Biochemist: The target is a putative bacterial 5,10-methylenetetrahydromethanopterin reductase.

Target sequence: MKLGFHLGYWSSAPSADERAAFSLAESLGYDSVWTAETYGSDCLTPLAWYGASTSTVKLGTNILQMSARTPAATAMAAMTLDHLSRGRFILGLGVSGPQVVEGWYGQPYPRPLARTREYVELVRKFVRRDQPVSNNDGAFYQLPLQGGSGLGKPLRSMLHPLRPEIPIYLGAEGPKNIALAAEIADGWLPIFYSPRMDDFYRGALEEGFSKPGARRSLDDFDIAATVPIVIDDDIEKAADAIRPNIALYVGGMGAKEANFHNQVFVRMGYEAECARIQRLYLEGRKSEAIASVPLAMVEDVALVGSRDKIKEDLVRWEKTAVKTLLLQGLGYSSIEAVAELLA

Starting minibinder sequence: GGGSSTESGYYQGLYFTMTISPDDKDPKDKKVVFNFYKDKDDKDPLLTISIVVDPEGDILPYKMEDYDKDGIISFEQLDMIINTTFLVAQDL

Here is the predicted structure of the unmutated complex.
Amino acid sequence: MKLGFHLGYWSSAPSADERAAFSLAESLGYDSVWTAETYGSDCLTPLAWYGASTSTVKLGTNILQMSARTPAATAMAAMTLDHLSRGRFILGLGVSGPQVVEGWYGQPYPRPLARTREYVELVRKFVRRDQPVSNNDGAFYQLPLQGGSGLGKPLRSMLHPLRPEIPIYLGAEGPKNIALAAEIADGWLPIFYSPRMDDFYRGALEEGFSKPGARRSLDDFDIAATVPIVIDDDIEKAADAIRPNIALYVGGMGAKEANFHNQVFVRMGYEAECARIQRLYLEGRKSEAIASVPLAMVEDVALVGSRDKIKEDLVRWEKTAVKTLLLQGLGYSSIEAVAELLA
Amino acid sequence: GGGSSTESGYYQGLYFTMTISPDDKDPKDKKVVFNFYKDKDDKDPLLTISIVVDPEGDILPYKMEDYDKDGIISFEQLDMIINTTFLVAQDL
């Protein structure tokens, strides 16, 4: 089981001690360090800035917003970071929901599956650099521009790639998006993976791997799951650090009769618990809703408790298709303790 | 075509209905209409979301009609509603 350190994105201000986090994670033997973006801080600038002090750890985006940049601009950034890191960059791509895509990025949302496929294909072509890139019949990214002056021509990057392929991972939720990741990407970046759901996710992935043009099989595909971790000998205190996020997520779940049954915790068998949490939210009793999240629900999506408890729970993760744990929500005091657990 | 189905429930403290029918422009596609109400007995919705999905689950044209003049739906509730209705439609 490989470890990664997921820094996320900044809140209202820059995160403290981020430079130290990169160096410390590397010195402790973490495999990778990751940054994120949504509609605040970007994922590329902190990764390049703080990653400059590293020499062995992989540097990844989880995720770079496809709506923020053209395929060519993304390929430029990916090739640049791959050179600067001497082959350690991982391009994690994703798309937000329509409210961020339209409201923040000012871009069209429709056809996200088809758009993602075209985007990834173009990025791979730009990075490979074996011929000038054209996409005359593209649904979303015509190259050269259609309806322009007519002066555009297909181009190749002036920068030669360090390697012919840079790993591309996809952030994906729901069976159709997960299948697409398996078909076209080199890895998947889930945020609510649970060992209890391993068979369900393997089924969705197999749908993608079975496609005629699929690039990988489960054996060479990297599932890099983001997992919250809280080390505390008082397991209820550790779980209380995670309960608010679960209650917020579950409090938005729909009734049994709607297709909202595809909600992760209901699939895990927590229908009654989800209904109670949602009822308490509806009554304005948020603190009680948070307190009502069972420890078992926390344990299904997070690593909480004593060092011995977490070590025991890691056995369940080692039996899954997940190859990399991306640890999230850690203070720097926890990063050393986790590295010692897994040594 | 003539085949449609309607389900109902509660989400984000709002009563909703979800109607699935073939799309008028291409009957291979599904049209999914969500209506959200303050109360189950209300005749007029606060919010209507219409989504068309193709047989592969890709999101086609969509429309949101916001009738919530009094701000009963918070920004956070609206964000959750949009994300969830799109995921639900995509998985049909």
């Amino acid at each position: 089981m490989k470890l990664g350190f997921h820094l996320g994105y900044w809140s209202s201000a820059p995160s403290a001690d981020e430079r130290a986090a990169f160096s410390l994670a590397e010195s402790l033997g973490y495999d990778s360090v990751w940054t994120a973006e949504t509609y605040g801080s970007d994922c590329l600038t902190p990764l390049a800035w703080y990653g400059a002090s590293t020499s062995t750890v992989k540097l990844g985006t989880n995720i770079l917003q496809m709506s923020a940049r053209t395929p060519a601009a993304t390929a430029m950034a990916a090739m640049t970071l791959d050179h600067l890191s001497r082959g350690r960059f991982i391009l994690g791509l994703g798309v937000s929901g329509p409210q961020v895509v339209e409201g923040w990025y000012g871009q069209p949302y429709p056809r996200p599956l088809a758009r993602t496929r075209e985007y990834v294909e173009l990025v791979r072509k730009f990075v490979r650099r074996d011929q000038p890139v054209s996409n005359n019949d593209g649904a979303f990214y015509q190259l050269p521009l259609q309806g322009g002056s007519g002066l555009g021509k297909p181009l190749r990057s002036m920068l030669h790639p360090l390697r012919p392929e840079i790993p591309i991972y996809l952030g994906a939720e729901g069976p159709k998006n997960i299948a697409l990741a398996a078909e076209i990407a080199d890895g998947w970046l889930p945020i609510f993976y649970s060992p209890r759901m391993d068979d369900f996710y393997r089924g969705a992935l197999e749908e993608g791997f079975s496609k005629p043009g699929a690039r990988r099989s489960l054996d060479d595909f990297d599932i890099a799951a983001t997992v919250p971790i809280v080390i505390d000998d008082d397991i209820e205190k550790a779980a209380d650090a995670i309960r608010p996020n679960i209650a917020l997520y579950v409090g938005g779940m729909g009734a049994k009769e709607a297709n909202f049954h595809n909600q992760v915790f209901v699939r895990m068998g927590y229908e009654a618990e989800c209904a109670r949490i949602q009822r308490l939210y509806l009554e304005g009793r948020k603190s009680e809703a948070i307190a009502s999240v069972p420890l078992a629900m926390v344990e299904d999506v997070a690593l909480v408790g004593s060092r011995d408890k977490i070590k025991e729970d890691l056995v369940r993760w080692e039996k899954t298709a997940v190859k990399t744990l991306l640890l999230q929500g850690l203070g720097y005091s926890s990063i050393e303790a986790v590295a010692e657990l897994l040594a | 075509g003539g085949g449609s189905s309607t389900e109902s429930g509660y989400y984000q403290g709002l009563y909703f209905t979800m109607t699935i029918s073939p799309d008028d422009k291409d009957p291979k596609d599904k049209k999914v209409v969500f209506n959200f109400y303050k109360d189950k007995d209300d005749k007029d919705p606060l919010l209507t979301i219409s989504i068309v999905v193709d047989p592969e689950g890709d999101i086609l044209p969509y429309k949101m009609e916001d009738y919530d003049k009094d701000g009963i739906i918070s920004f956070e509730q609206l964000d959750m509603i949009i994300n969830t209705t799109f995921l639900v439609a995509q998985d049909l």

All structures and binding effects here are predictions, so experiments might show otherwise.

In the binder's first strand, Tyr10 grazes the target, while Tyr11 hydrogen-bonds to target Gly252's backbone and rests against Met253 and Phe260. What's the verdict on Y10E with Y11R?

Structural biologist: Neutral. Predicted binding is about the same, so the parent sequence stays. Glu10 meets target Leu282, and Arg11 keeps the hydrogen bond while adding a salt bridge to target Glu257. That may offset the lost aromatic packing.

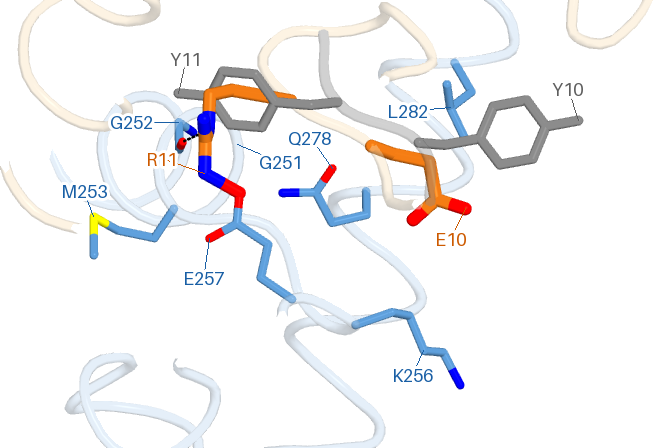
Y10E and Y11R near target Gly252, Glu257 and Leu282, with old side chains gray, new ones orange and target residues blue. Each close-up shows one of several predicted models, with close polar atoms joined by dashes; the text goes by what most predictions agree on, which may be fewer bonds.

Biochemist: In a binder loop, Gly57 skims target Leu113, while Ile59 contacts target Tyr109 and Pro112 and pairs backbones with Arg111. The binder helix's Leu87 brushes target Glu173. Is G57E, I59N and L87R a downgrade?

Structural biologist: Yes, a large predicted downgrade, and it is dropped. No reliable binding arrangement emerges. Making position 59 polar may spoil hydrophobic packing, but any of the three could contribute.

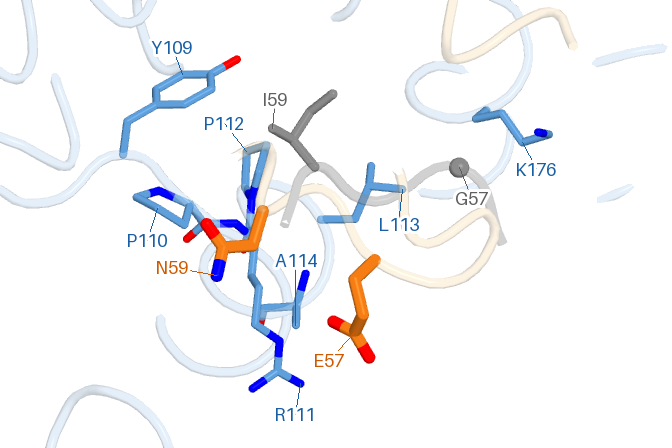
G57E and I59N, overlaid on the parent's pose, near target Tyr109, Pro112 and Leu113.

Biochemist: Binder Tyr11 and Thr84, in the helix, both lean on target Phe260. Characterise the effect of Y11I with T84S.

Structural biologist: Favourable: modelled binding improves, making this the parent sequence. Ile11 touches target Gly252 without tyrosine's hydrogen bond, Ser84 makes only glancing contact, and binder Gln12 gains a backbone bond to target Gly251. Smaller side chains may let the backbones settle together.

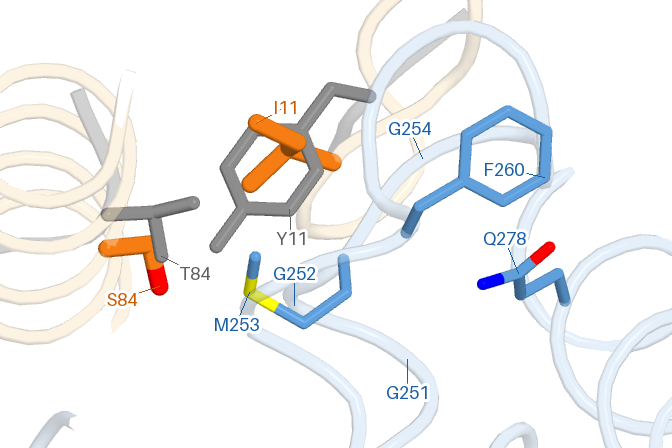
Y11I and T84S beside target Gly251, Gly252, Met253 and Phe260.

Biochemist: Binder Tyr10 now touches target Leu282, loop residue Asp58 bonds to the backbone of target Leu113 and Ala114, and helix residue Asn83 bonds to target Gln99. Explain what Y10H, D58E and N83D do.

Structural biologist: They impair predicted binding and are discarded. Glu58 preserves aspartate's contacts, but His10 loses the packing and Asp83 the hydrogen bond. Those losses plausibly account for the decline.

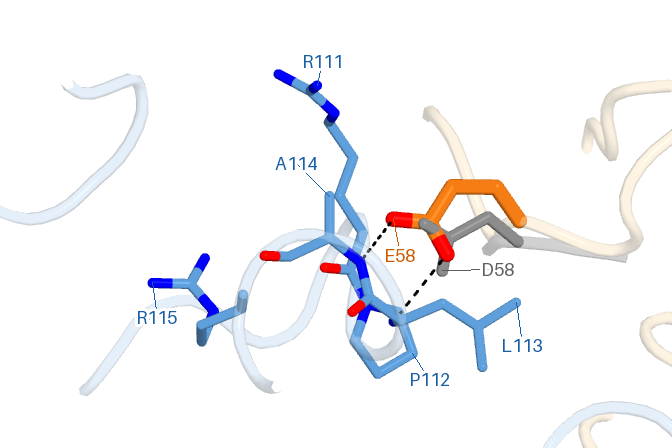
D58E beside target Arg111, Leu113 and Ala114.

Biochemist: In the binder helix, Glu76 has no lasting target contact, and Leu87 now lies against target Glu173. Summarise the consequence of E76G with L87A.

Structural biologist: Essentially unaltered binding is predicted, so the parent sequence stands. Neither new residue engages the target, and binder Ile11 slips off target Gly252. Leucine apparently contributes little beside that acidic neighbour.

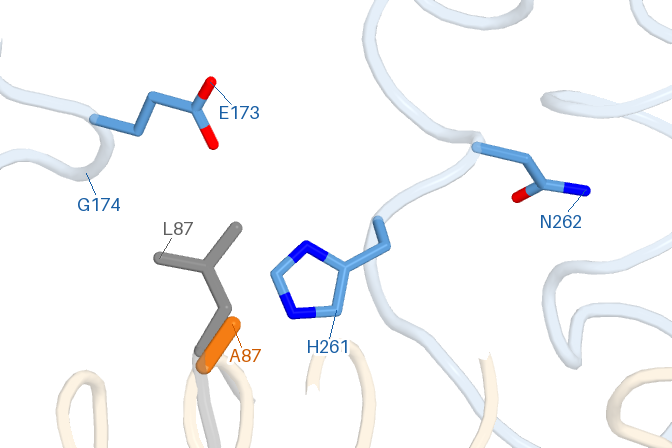
L87A near target Glu173 and His261.

Biochemist: Phe16, in the binder's second strand, touches target Gly254 and Ala258. In its helix, Leu87 meets target Glu173 and Asp91 meets target Pro175. Is the F16D, L87E and D91N variant worse than the parent sequence?

Structural biologist: No, it is predicted to be better, and all three carry forward. Asp16 forms a salt bridge with target Lys256. Glu87 hydrogen-bonds to target Asn259, His261 and the Phe260 backbone, while Asn91 rests on target Ala258. The carboxylates probably satisfy polar partners that hydrophobic side chains cannot, though no mutation is isolated.

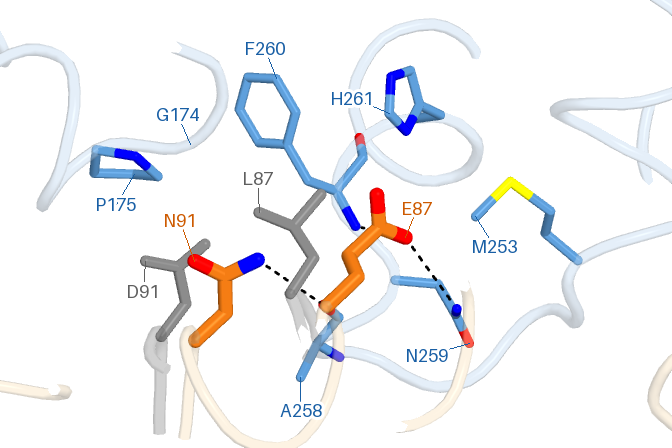
L87E and D91N beside target Ala258, Asn259, Phe260 and His261.

Biochemist: Alongside Glu87's new bonds, binder Asn83 bonds to target Gln99, and second-strand Met18 lies against target Lys256. What's the verdict on M18R, N83L and E87D?

Structural biologist: Unfavourable, with much weaker predicted binding, so none is kept. Without a trustworthy pose, I can only suggest reasons: arginine may repel the lysine, leucine's side chain cannot hydrogen-bond, and aspartate may fall short of glutamate's partners.

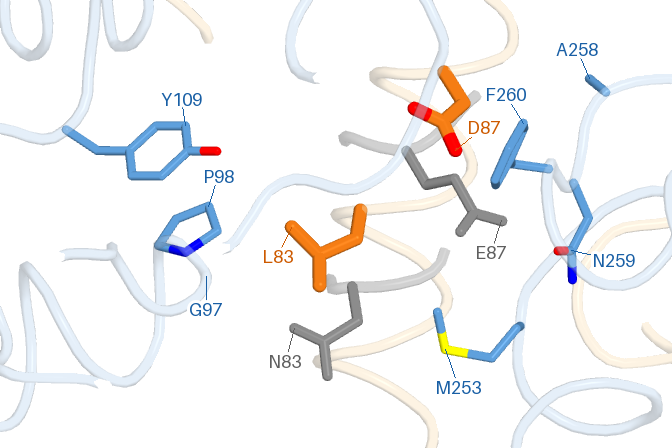
N83L and E87D near target Pro98, Asn259 and Phe260.

Biochemist: Binder strand residues Ser5 and Tyr15 make no persistent target contact. Should S5T with Y15F count as a downgrade?

Structural biologist: No, essentially a lateral move in the predictions, and the parent sequence remains. Both replacements also stay clear of the target. Binder Glu7 leaves target Lys256 and Glu87 loses its bond to target Asn259, apparently at little cost.

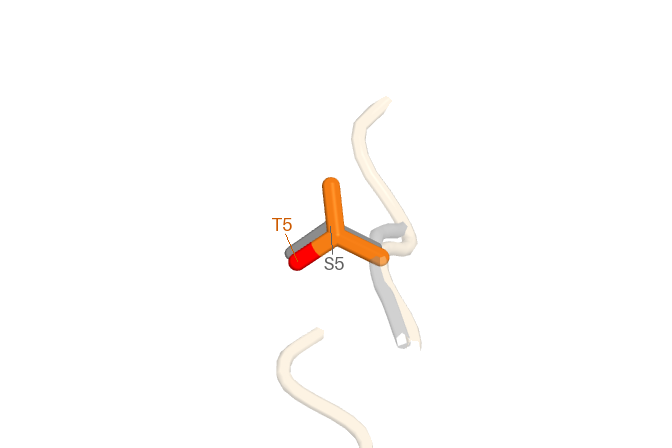
S5T, with no target residue close enough to draw.

Biochemist: Binder Ile59 sits against target Tyr109 and Pro112, and Ser84 now bonds to target Asn259 and the Met253 backbone. Characterise the effect of I59F with S84E.

Structural biologist: Unfavourable: computed binding suffers, and neither is retained. Phe59 keeps isoleucine's contacts, but binder positions 84 and 87 both lose their bonds to target Asn259. Despite new contacts elsewhere, binder Ile11 and Met80 also leave target Met253, suggesting glutamate crowds a spot that suits serine.

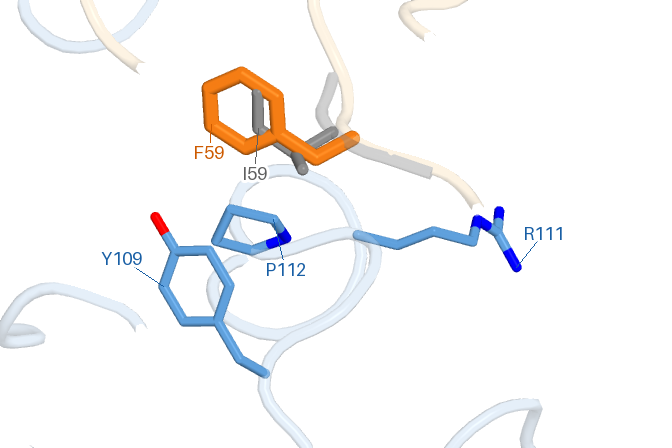
I59F beside target Tyr109, Arg111 and Pro112.

Biochemist: Binder Ile59 shares target Tyr109 with helix residue Phe86, which also covers target Pro98. Binder Asn91 touches target Ala258. What do I59F, F86E and N91I do?

Structural biologist: They greatly impair predicted binding, so the parent sequence stays. Glu86 hydrogen-bonds to target Tyr109 but leaves Pro98, Phe59 loses that tyrosine, and Ile91 moves to target Pro175. Putting a charge on a hydrophobic patch may cost more than one hydrogen bond repays.

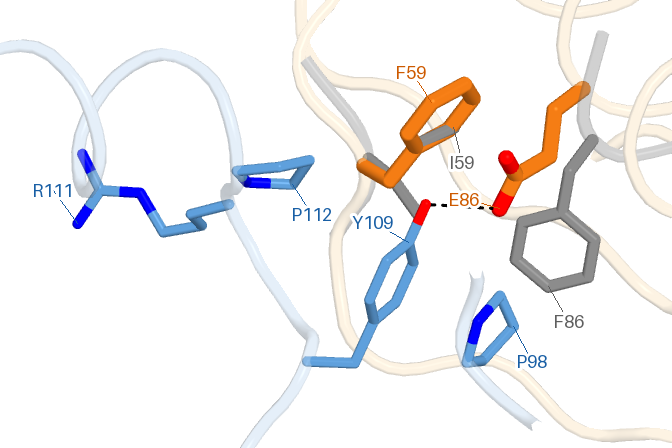
I59F and F86E near target Pro98, Tyr109 and Pro112.

Biochemist: Binder loop residue Gln12 bonds to target Gly252, and Asp16 pairs with target Lys256. In the helix, Ile82 contacts target Pro98 and Gln99, and Asn91 contacts target Ala258. Summarise the consequence of Q12S, D16P, I82F and N91M.

Structural biologist: Sharply reduced binding is expected, and the variant is set aside. The binder shifts: Ser12 and Pro16 disengage, Phe82 retains only target Gln99, and Met91 meets target Pro175 and Phe260. Packing around target Lys256 is lost too, perhaps because proline removes the charge and distorts the strand.

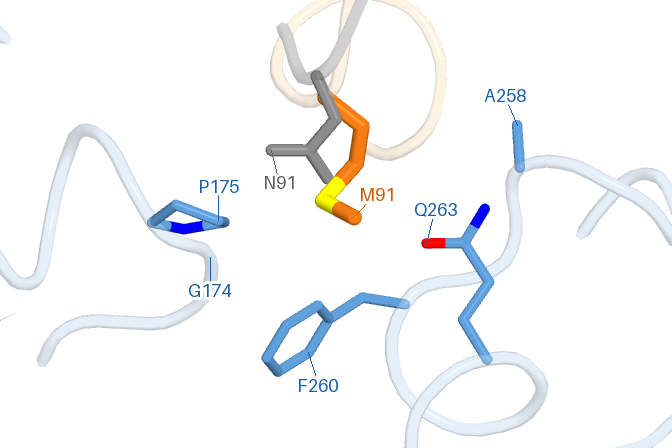
N91M near target Pro175, Ala258 and Phe260.

Biochemist: Tyr62, in the binder's fifth strand, nestles among target Pro98, Tyr109 and Pro110 and bonds to Glu102. Near the binder's end, Gln90 bonds to target Asn177 and Leu92 grazes target Ala258. Is Y62K, Q90T and L92M worse than the parent sequence?

Structural biologist: Yes, it is predicted to be far worse, and is dropped. Its placement on the target is uncertain. Lysine probably cannot replace tyrosine's ring and hydroxyl, though the other mutations may matter too.

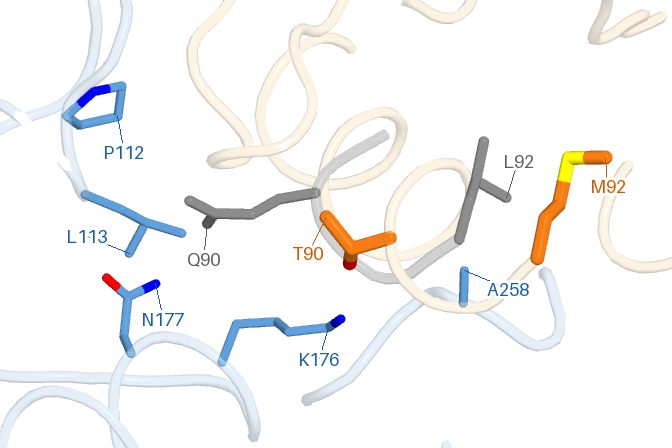
Q90T and L92M, overlaid on the parent's pose, near target Asn177 and Ala258.

Biochemist: Binder Asp58 bonds to the target backbone beside Arg111, and helix residue Asp79 to target Gln99. Phe86 covers target Pro98 and Tyr109, and Asn91 touches target Ala258. What's the verdict on D58R, D79S, F86V and N91S?

Structural biologist: Unfavourable, with far weaker modelled binding, so the parent sequence holds. There is no dependable pose to inspect. Arginine cannot accept hydrogen bonds as aspartate does, and the three smaller residues may not reach their partners.

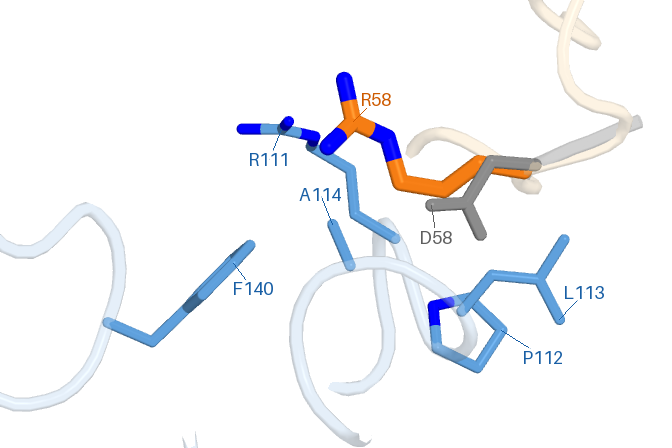
D58R, overlaid on the parent's pose, near target Arg111, Leu113 and Ala114.

Biochemist: Ser4, near the binder's start, and its strand residues Ser5, Tyr15 and Pro61 all lack stable target contacts. Is S4T, S5T, Y15F and P61S a downgrade?

Structural biologist: No, a predicted upgrade, and it becomes the parent sequence. None of the replacements engages the target, and binder Gln90 loses its bond to target Asn177, so contacts don't explain the gain. Since S5T with Y15F is about neutral, S4T, P61S or the combination may help the binder's own fold.

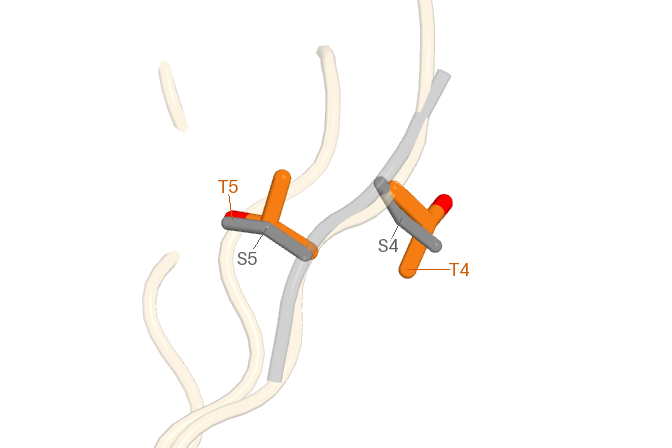
S4T and S5T, with no target residue near enough to show.

Biochemist: Binder Tyr10 touches target Leu282 and bonds through its backbone to target Gln278. Asn83 still bonds to target Gln99, and Asn91 meets target Ala258. Characterise the effect of Y10F, N83Q and N91D.

Structural biologist: Unfavourable: predicted binding suffers, and none carries forward. Phe10 keeps only the leucine contact, Gln83 turns to target Met253, and Asp91 hardly reaches the target. The lost interactions probably outweigh binder Gln90's restored bond to target Asn177.

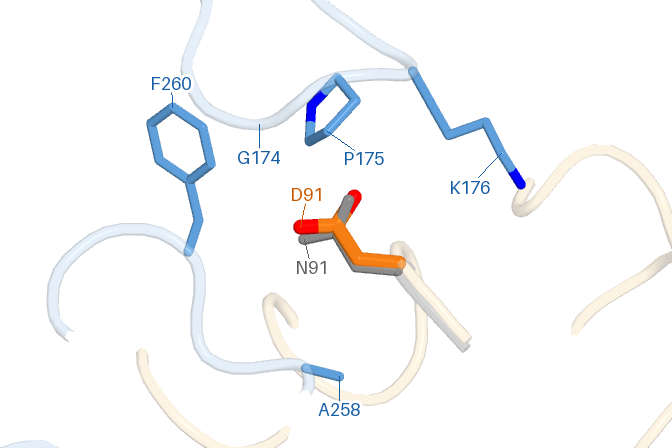
N91D near target Pro175, Lys176 and Ala258.

Biochemist: Binder loop residue Lys28 has no regular target partner. Tyr10 contacts target Gln278 and Leu282, Ile59 target Tyr109 and Pro112, and Ser84 target Met253 and Asn259. Explain what Y10F, K28D, I59F and S84E do.

Structural biologist: They impair computed binding, leaving the parent sequence in place. Phe10 packs more broadly, reaching target Tyr281, Asp28 stays clear, and Phe59 preserves its contacts. Glu84 loses serine's hydrogen bonds, and binder Ile11 and Met80 again leave target Met253. Crowding at 84 seems plausible, although S84E never appears without I59F.

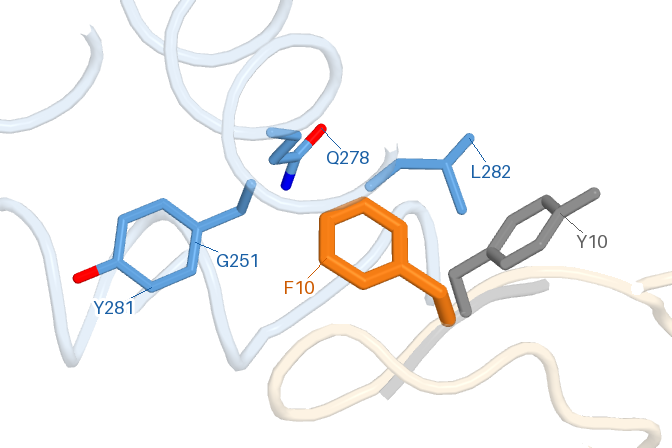
Y10F beside target Gly251, Gln278, Tyr281 and Leu282.

Biochemist: Which design comes out best overall?

Structural biologist: The one carrying S4T, S5T, Y11I, Y15F, F16D, P61S, T84S, L87E and D91N. It is predicted to bind far better than the start, with a confidently modelled interface.

Its sequence: GGGTTTESGYIQGLFDTMTISPDDKDPKDKKVVFNFYKDKDDKDPLLTISIVVDPEGDILSYKMEDYDKDGIISFEQLDMIINSTFEVAQNL

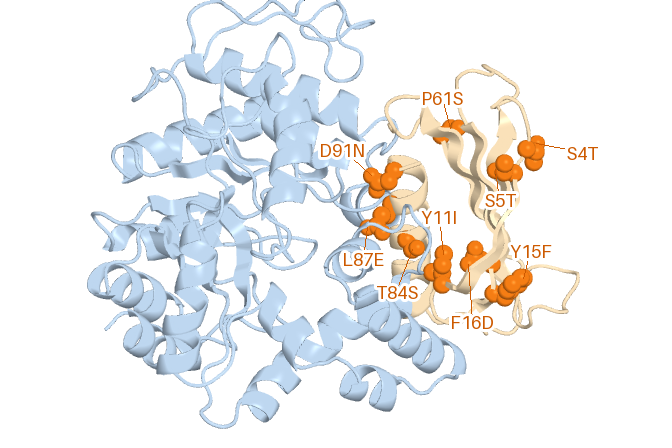
The final complex, with the target pale blue, the binder pale orange and side chains that differ from the start as orange spheres.

Biochemist: What does this target want from a binder?

Structural biologist: The predictions favour hydrophobic and aromatic side chains over target Pro98, Tyr109 and Pro112, supplied by binder Ile59, Tyr62, Ile82 and Phe86. Hydrogen-bonding groups border that patch: binder Asp58 for the target backbone, and Asp79 and Asn83 for target Gln99.

Along target residues 252 to 261, they favour binder Gln12 for backbone bonds, aliphatic Ile11 and small, polar Ser84 beside target Met253, and neutral Asn91 by target Ala258. Acids suit binder position 16, facing target Lys256, and position 87, where glutamate reaches target His261.

Because the mutations come in groups, these preferences are inferences. The predictions argue against charges at binder positions 62 and 86, arginine at 18 or 58, a polar residue at 59, proline at 16, glutamate at 84, replacing Asn83 and shortening Glu87.